# Side-chain replacements in a minibinder against a roadblock/LC7 protein

The target, a roadblock/LC7 domain-containing protein from Micromonospora: MHVDTVMDTELRRLRRRRPEVAGTVLGGRDGMLISSDLPTTDATHLAALAAVSFGVGHQVAHTVRGGGFRESVVHTATGSVVTYPAGRHALLTLVTGADADLEALHVEARAVAERAGSAFDSQRVAVGATP

The starting binder, 85 residues long: SITEEEVEARLIVIAFFVNALKFFKEVYEKGEANEDDEEYYQFLISNRKRLKRELAELERKAKSGEISENEKKLLEILKYYLERN

Modelled complex:
Amino acid sequence: MHVDTVMDTELRRLRRRRPEVAGTVLGGRDGMLISSDLPTTDATHLAALAAVSFGVGHQVAHTVRGGGFRESVVHTATGSVVTYPAGRHALLTLVTGADADLEALHVEARAVAERAGSAFDSQRVAVGATP
Amino acid sequence: SITEEEVEARLIVIAFFVNALKFFKEVYEKGEANEDDEEYYQFLISNRKRLKRELAELERKAKSGEISENEKKLLEILKYYLERN
Repeated sequence: MHVDTVMDTELRRLRRRRPEVAGTVLGGRDGMLISSDLPTTDATHLAALAAVSFGVGHQVAHTVRGGGFRESVVHTATGSVVTYPAGRHALLTLVTGADADLEALHVEARAVAERAGSAFDSQRVAVGATP
Repeated sequence: SITEEEVEARLIVIAFFVNALKFFKEVYEKGEANEDDEEYYQFLISNRKRLKRELAELERKAKSGEISENEKKLLEILKYYLERN
């Protein structure tokens, strides 16, 4: 059993501070799952969908001359799913309930995404790029 | 080993990346890429190289007989999308 990563700690801390967050997924920009508190099947699919949402976001930003991607929000019947850039190589996705204050959440979530993503960036460097 | 759920997730992302690469290649070649566009385009290029290496590894596994059923599915997905482009 591996020791909890800095990334896992950041995700747990966010959940504790923001009870409206029902789930968290940290995934690579390539769609590969890194860490989550959701069931593995859900987390695996959501990491892939987040990577697609990120890419679509770049296409939308280009098309409307919006400068660049900031976050993606999907409002569902039961809540919201929000994806943020996390460092240089990752994406943080949050699943929220219907009553979440997204404006307040964005402020904290961007900070968590940067910390978790920077930890992932550092971990990638520490283990090297080659076999 | 790779699960069926992971194969399904990989299909979604691989299919998208092939399309996105075409989009941003055109943007770049027309001189319409801003800094954000170019950064994402470079990610797509790097990611395609990584996918090609993965395809080669899966082909070696298939030749040696060490390939799982789900890895065979991923191999076919990679061949389909990478050989069409």

The site is largely helical. The binder's first helix runs from target Thr41, over the small, nonpolar Ala48, Val52, Gly55 and Val56, to the polar His58, Gln59 and His62. Its second helix meets target Phe54, Gly55, His58 and His62, and the loops carrying Asp30 and Gly68.

Every structure and effect described here is predicted, and none is measured. Each variant is built on and compared with the best design so far, called the reference. Below, residues belong to the binder unless assigned to the target.

## Asp36→Gln + Tyr40→Phe

Compared with the reference, the binder carrying Asp36→Gln + Tyr40→Phe shows a large loss of predicted affinity. In the reference's second helix, Asp36 hydrogen-bonds to target His58, and Tyr40 lies against target Phe54, Gly55 and His58. The variant cannot be placed reliably, so its contacts are unknown.

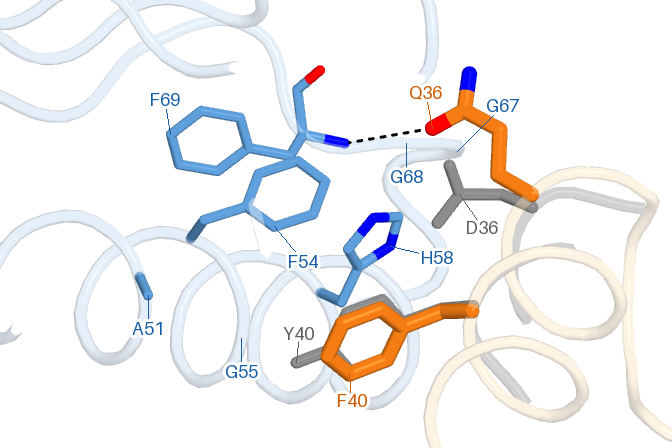
Asp36→Gln and Tyr40→Phe near target Phe54, His58 and Gly68, with old side chains gray, new ones orange and target residues blue. Throughout, dashed lines are the polar contacts of just the one model drawn; the text follows the consensus of the predictions, so the two can differ.

## Ala9→Glu + Phe16→Asn

The Ala9→Glu + Phe16→Asn variant is predicted to associate far less readily. In the first helix, Phe16 covers target Val52, Gly55 and Val56, of which Asn16 keeps only Val52. Ala9 rests on target Thr44, which Glu9 merely grazes. Lost nonpolar coverage plausibly contributes.

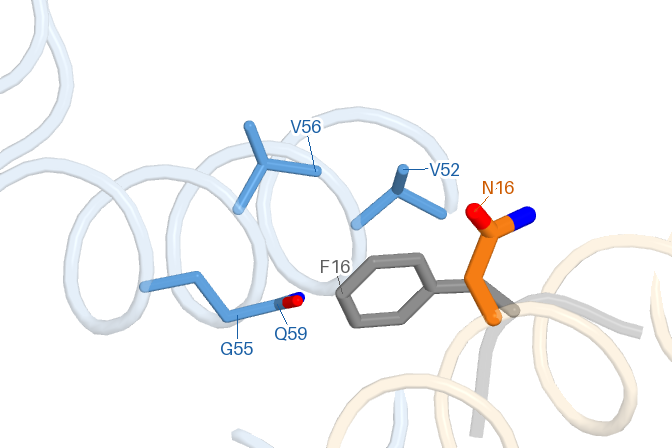
Phe16→Asn beside target Val52, Gly55 and Val56.

## Tyr40→Asn

With Tyr40→Asn, the modelled binder grips the target far worse. No dependable complex emerges, but this lone replacement suggests that a short amide cannot substitute for a ring spanning target Phe54, Gly55 and His58.

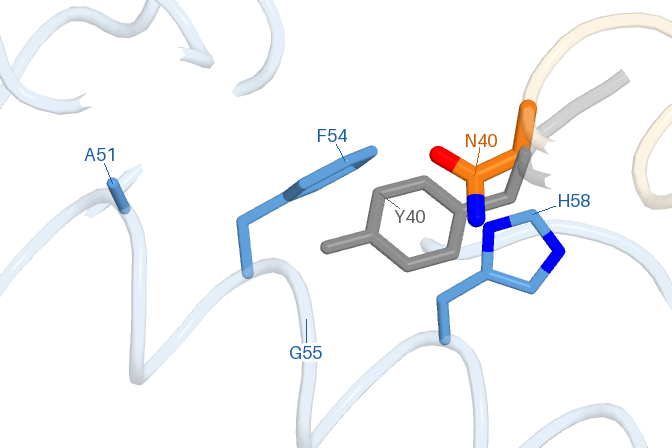
Tyr40→Asn beside target Phe54, Gly55 and His58.

## Glu6→Phe + Phe17→Tyr

With Glu6→Phe + Phe17→Tyr, the binder is expected to bind much less tightly. In the reference's first helix, Glu6 skims target Thr44 and Phe17 leans on target Asp30. The variant's placement is uncertain, leaving the cause open.

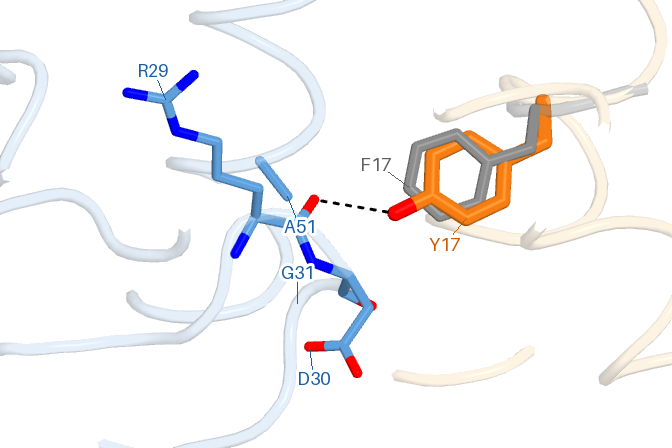
Phe17→Tyr near target Arg29, Asp30 and Ala51.

## Phe23→Tyr + Asp37→Ser

Phe23→Tyr + Asp37→Ser is computed to be an affinity-reducing change. Tyr23 retains the ring's contacts with target Gln59 and His62, adding hydrogen bonds to target Thr63 and the Gln59 backbone. Ser37 loses Asp37's hydrogen bond to target His62, although Glu32 picks one up. New hydrogen bonds need not mean a better design.

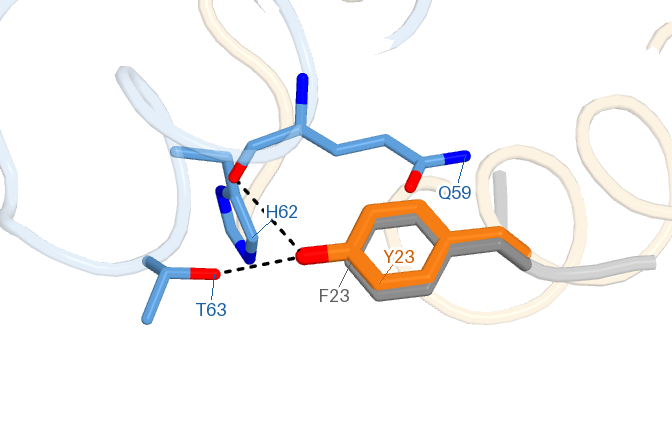
Phe23→Tyr beside target Gln59, His62 and Thr63.

## Glu8→Tyr + Val13→Lys

Once Glu8→Tyr + Val13→Lys is introduced, predicted binding is far looser. The variant has no trustworthy placement. In the reference's first helix, Glu8 brushes target His45 and Val13 sits on target Ala48, where a long, charged lysine may fit poorly.

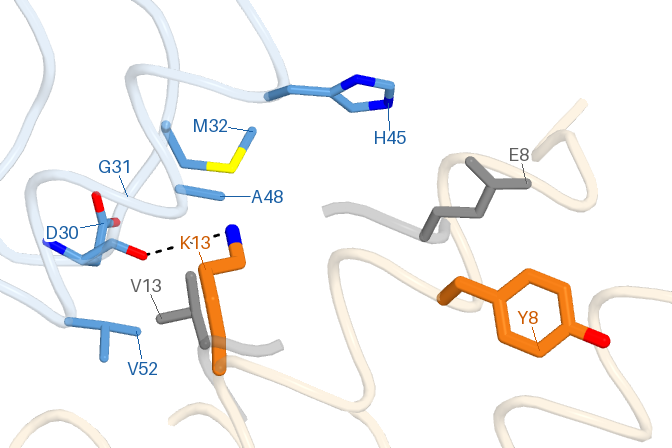
Glu8→Tyr and Val13→Lys near target His45, Ala48 and Val52.

## Val13→Thr + Tyr28→His

The binder carrying Val13→Thr + Tyr28→His gains predicted affinity and becomes the reference. Threonine, branched like valine but bearing a hydroxyl, keeps the contact with target Ala48. Position 28 makes no lasting contact before or after, and Ala9 loses its packing against target Thr44, so the contacts do not explain the gain.

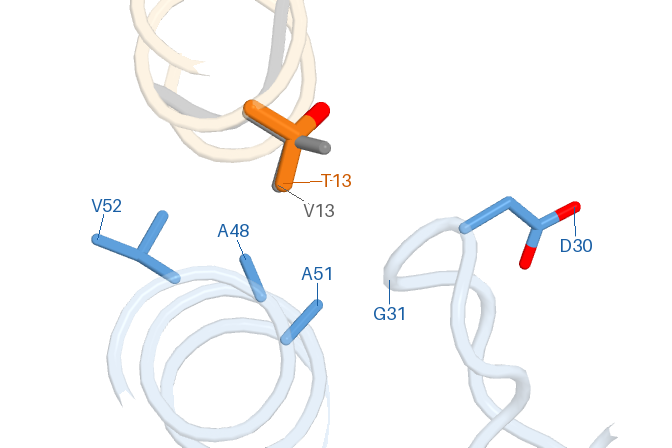
Val13→Thr near target Asp30, Ala48 and Ala51.

## Phe17→Asn + Tyr40→Phe

The Phe17→Asn + Tyr40→Phe variant is expected to associate much less readily. It removes the ring beside target Asp30 and the hydroxyl of the ring beside target Phe54, and its bound arrangement is unresolved. Both variants containing Phe40 fare badly, but neither isolates it.

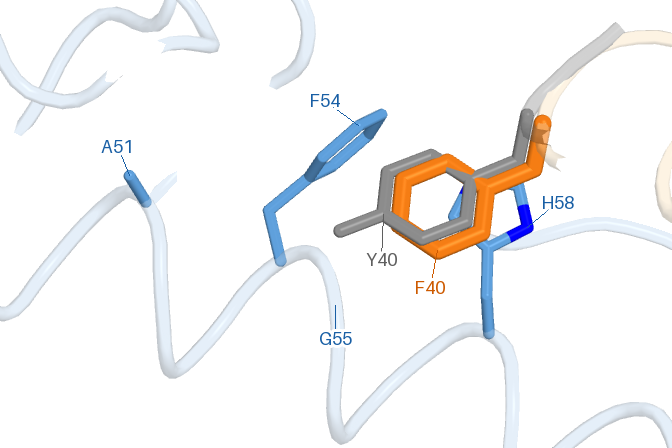
Tyr40→Phe beside target Phe54, Gly55 and His58.

## Thr13→Gly + Phe24→Tyr

With Thr13→Gly + Phe24→Tyr, the binder's computed grip is far worse. No reliable complex is obtained. Glycine removes the side chain resting on target Ala48 and may destabilize the first helix, while tyrosine's hydroxyl might crowd target His58 and Gln59, which Phe24 contacts.

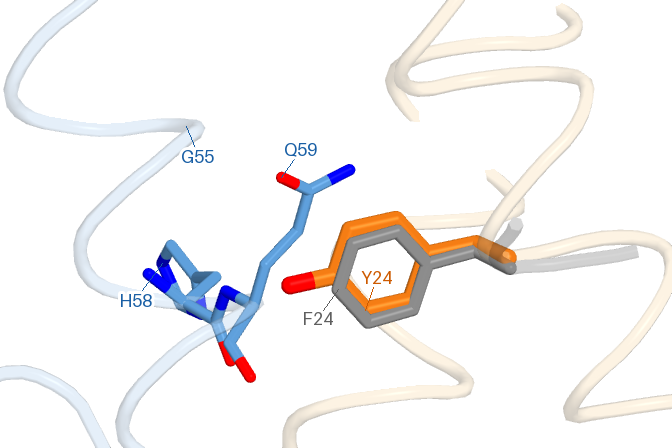
Phe24→Tyr, overlaid on the earlier design's pose, near target Gly55, His58 and Gln59.

## Glu26→Asp + Lys52→Phe

With Glu26→Asp + Lys52→Phe, the binder is predicted to bind more tightly, and both replacements carry forward. Neither position 26 in the first helix nor 52 in the second touches the target steadily, before or after. Direct contacts offer no explanation.

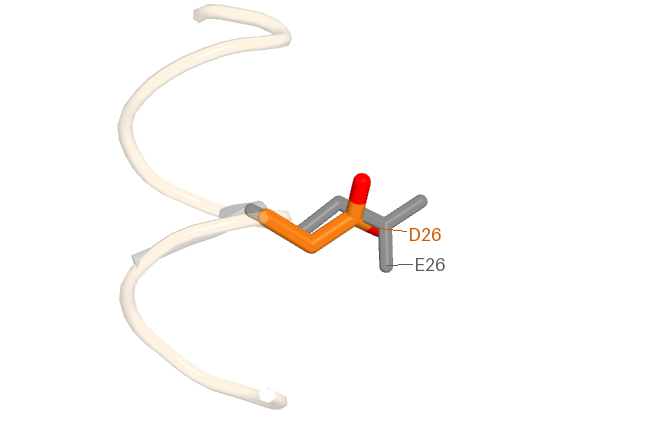
Glu26→Asp, with no target residue near enough to draw.

## Phe23→Trp

Phe23→Trp is an affinity-enhancing change in the prediction and joins the reference. Like phenylalanine, tryptophan lies against target Gln59 and His62. Its broader ring probably covers them more fully, a reminder that polar side chains also offer packing surfaces.

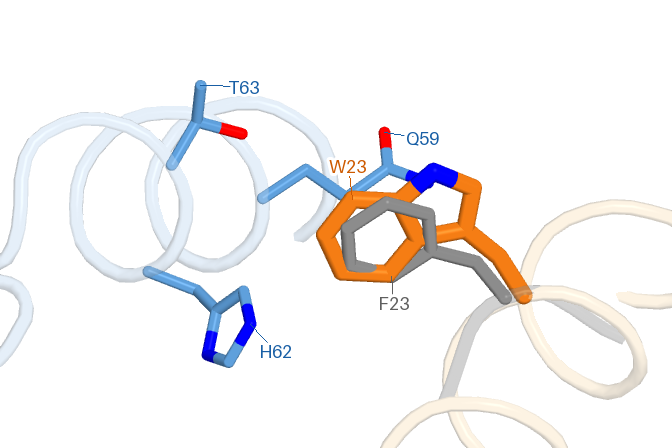
Phe23→Trp beside target Gln59, His62 and Thr63.

## Thr13→Gly + Phe24→Tyr alongside Trp23

Once Thr13→Gly + Phe24→Tyr is made in the updated reference, modelled binding is again far looser. Placement remains uncertain, and the intervening gains do not rescue this pair, which may disturb packing at target Ala48, His58 and Gln59.

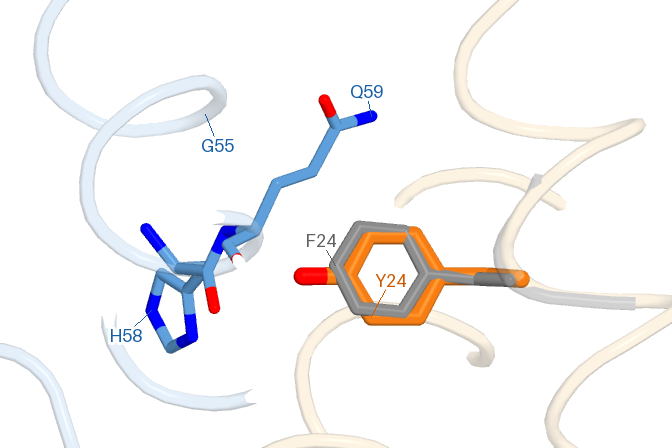
Phe24→Tyr near target Gly55, His58 and Gln59.

## Phe24→Leu + Arg50→Leu

Relative to the reference, Phe24→Leu + Arg50→Leu brings a large loss of computed affinity. Where Phe24 presses against target His58 and Gln59, Leu24 only grazes the histidine. In the second helix, Leu50 gives up Arg50's salt bridge to target Asp30. Either loss could matter.

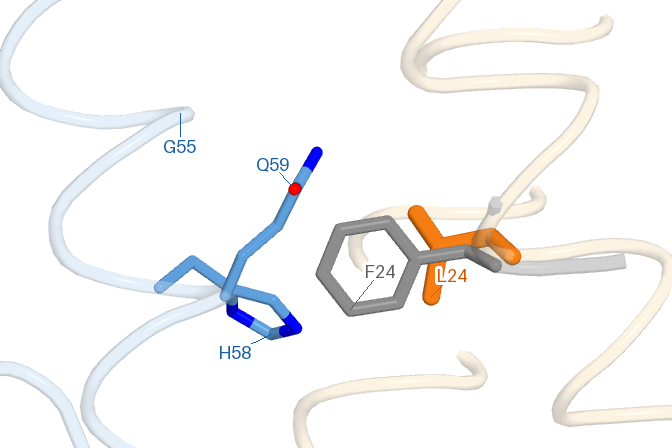
Phe24→Leu near target Gly55, His58 and Gln59.

## Glu5→Ala + Trp23→Phe

The Glu5→Ala + Trp23→Phe variant is predicted to associate about as readily as the reference, which stays. Ala5 still meets target Thr41, and Phe23 still meets target Gln59 and His62. Alanine may offset the loss of tryptophan, or tryptophan's advantage may be modest.

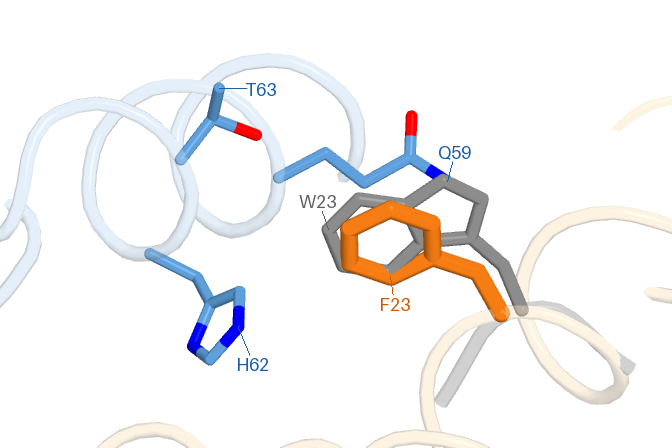
Trp23→Phe beside target Gln59, His62 and Thr63.

## Glu8→Arg

With Glu8→Arg, the modelled binder grips the target about the same, and Glu8 is retained. In the current reference, Glu8 hydrogen-bonds to target His45, whereas Arg8 makes no persistent contact. That bond therefore seems dispensable.

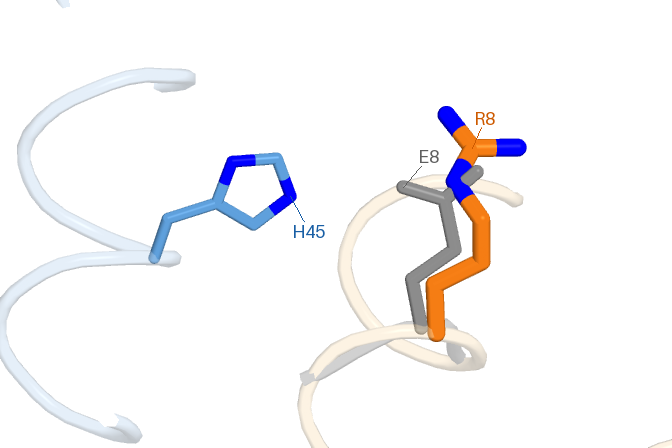
Glu8→Arg near target His45.

## Ala9→Trp + Glu32→Asn

With Ala9→Trp + Glu32→Asn, the binder is expected to bind far less tightly. Ala9 rests on target Thr44 in this reference; Trp9 instead reaches target His45, Ala48 and Leu49, hydrogen-bonding to the histidine. Glu5 shifts from target Thr41 to His45 and Glu8 loses its hydrogen bond, suggesting that the bulk displaces this end of the helix. Loop position 32 still just brushes target His62.

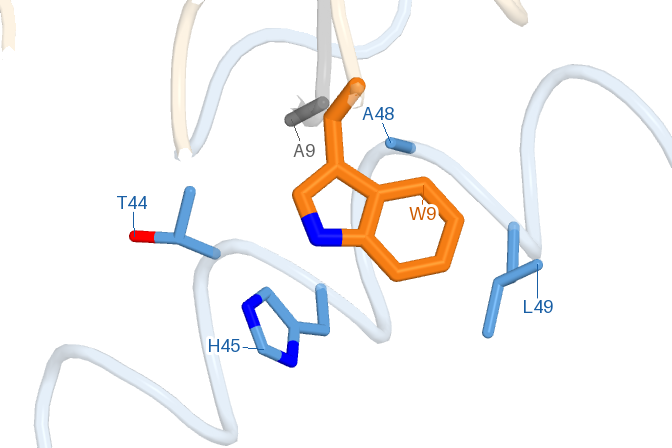
Ala9→Trp beside target Thr44, His45, Ala48 and Leu49.

## Ile12→Gln + Phe16→Tyr

Ile12→Gln + Phe16→Tyr is predicted to be an affinity-reducing change. Gln12 keeps isoleucine's contact with target Leu49. Tyr16 preserves the ring's packing and adds hydrogen bonds to target Gln59 and the backbone of target Gly55 and Val56, while Glu8's bond is lost. Burying polar groups on this nonpolar patch may cost more than the new bonds repay.

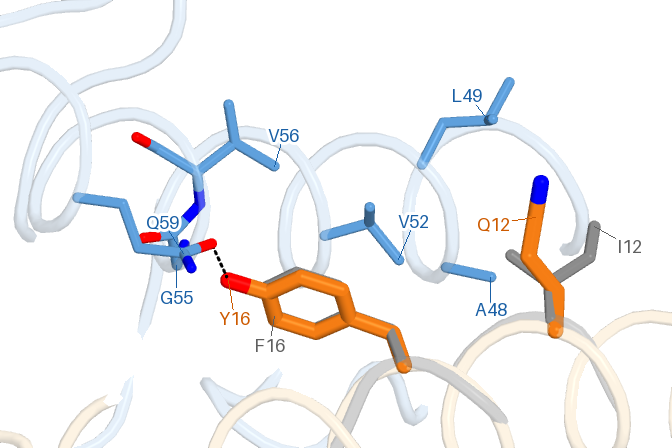
Ile12→Gln and Phe16→Tyr near target Leu49, Val52, Val56 and Gln59.

## Ala9→Arg + Phe17→Met

Once Ala9→Arg + Phe17→Met is introduced, computed binding is much looser. Arg9 hydrogen-bonds to target Thr44 and reaches target His45, while Met17 keeps target Asp30 and adds target Ala51. As with Trp9, Glu5 leaves target Thr41 and Glu8's bond disappears. Crowding is plausible, though losing the Phe17 ring may also count.

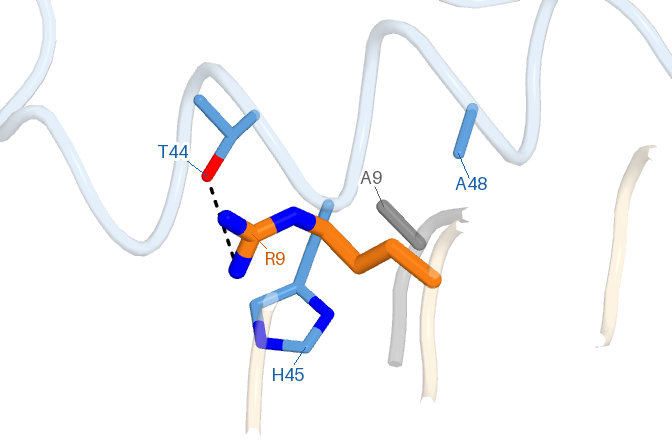
Ala9→Arg beside target Thr44, His45 and Ala48.

## Glu32→Asn + Asp36→Gln

Compared with the reference, the binder carrying Glu32→Asn + Asp36→Gln loses predicted affinity. Position 32 still skims target His62 and position 36 still lies on target Gly68, so the contacts leave this loss unexplained.

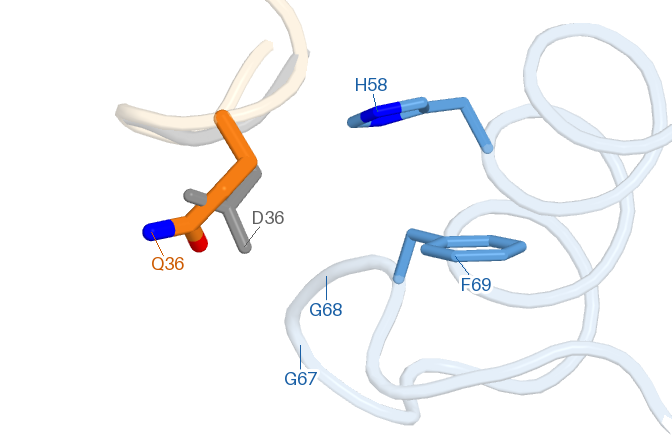
Asp36→Gln near target His58, Gly67 and Gly68.

## The resulting design

The best design combines Val13→Thr + Phe23→Trp + Glu26→Asp + Tyr28→His + Lys52→Phe. It is predicted to bind far better than the start, and its interface is modelled with confidence.

Its sequence: SITEEEVEARLITIAFFVNALKWFKDVHEKGEANEDDEEYYQFLISNRKRLFRELAELERKAKSGEISENEKKLLEILKYYLERN

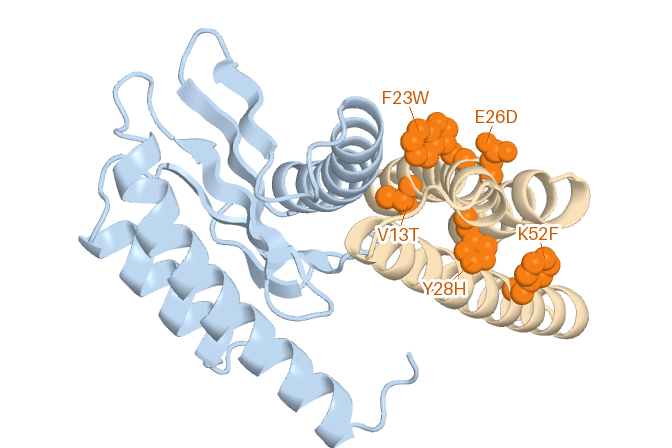
The whole final complex, with the target pale blue, the binder pale orange and side chains that differ from the start as orange spheres.

## What this target wants from a binder

The predictions favor aromatic rings along the target's helical surface: Phe16 over target Val52, Gly55 and Val56, Tyr40 against target Phe54 and His58, Phe24 against target His58 and Gln59, and Trp23 against target Gln59 and His62. Single replacements support the choices at 23 and 40; the others are inferred from pairs.

They also favor compact side chains, Ala9 and Thr13, facing target Thr44 and Ala48, and nonpolar Ile12 on target Leu49. The preferred design keeps Phe17 and positively charged Arg50 at target Asp30, Asp37 hydrogen-bonded to target His62, and Asp36 at target Gly68. Positions 5 and 8 seem more tolerant.

On the paired evidence, the predictions argue against bulk at 9, lysine or glycine at 13, polar replacements at 12 and 16, and exchanging the phenylalanines at 17 and 24. Preserving the existing fit looks more useful here than collecting extra hydrogen bonds.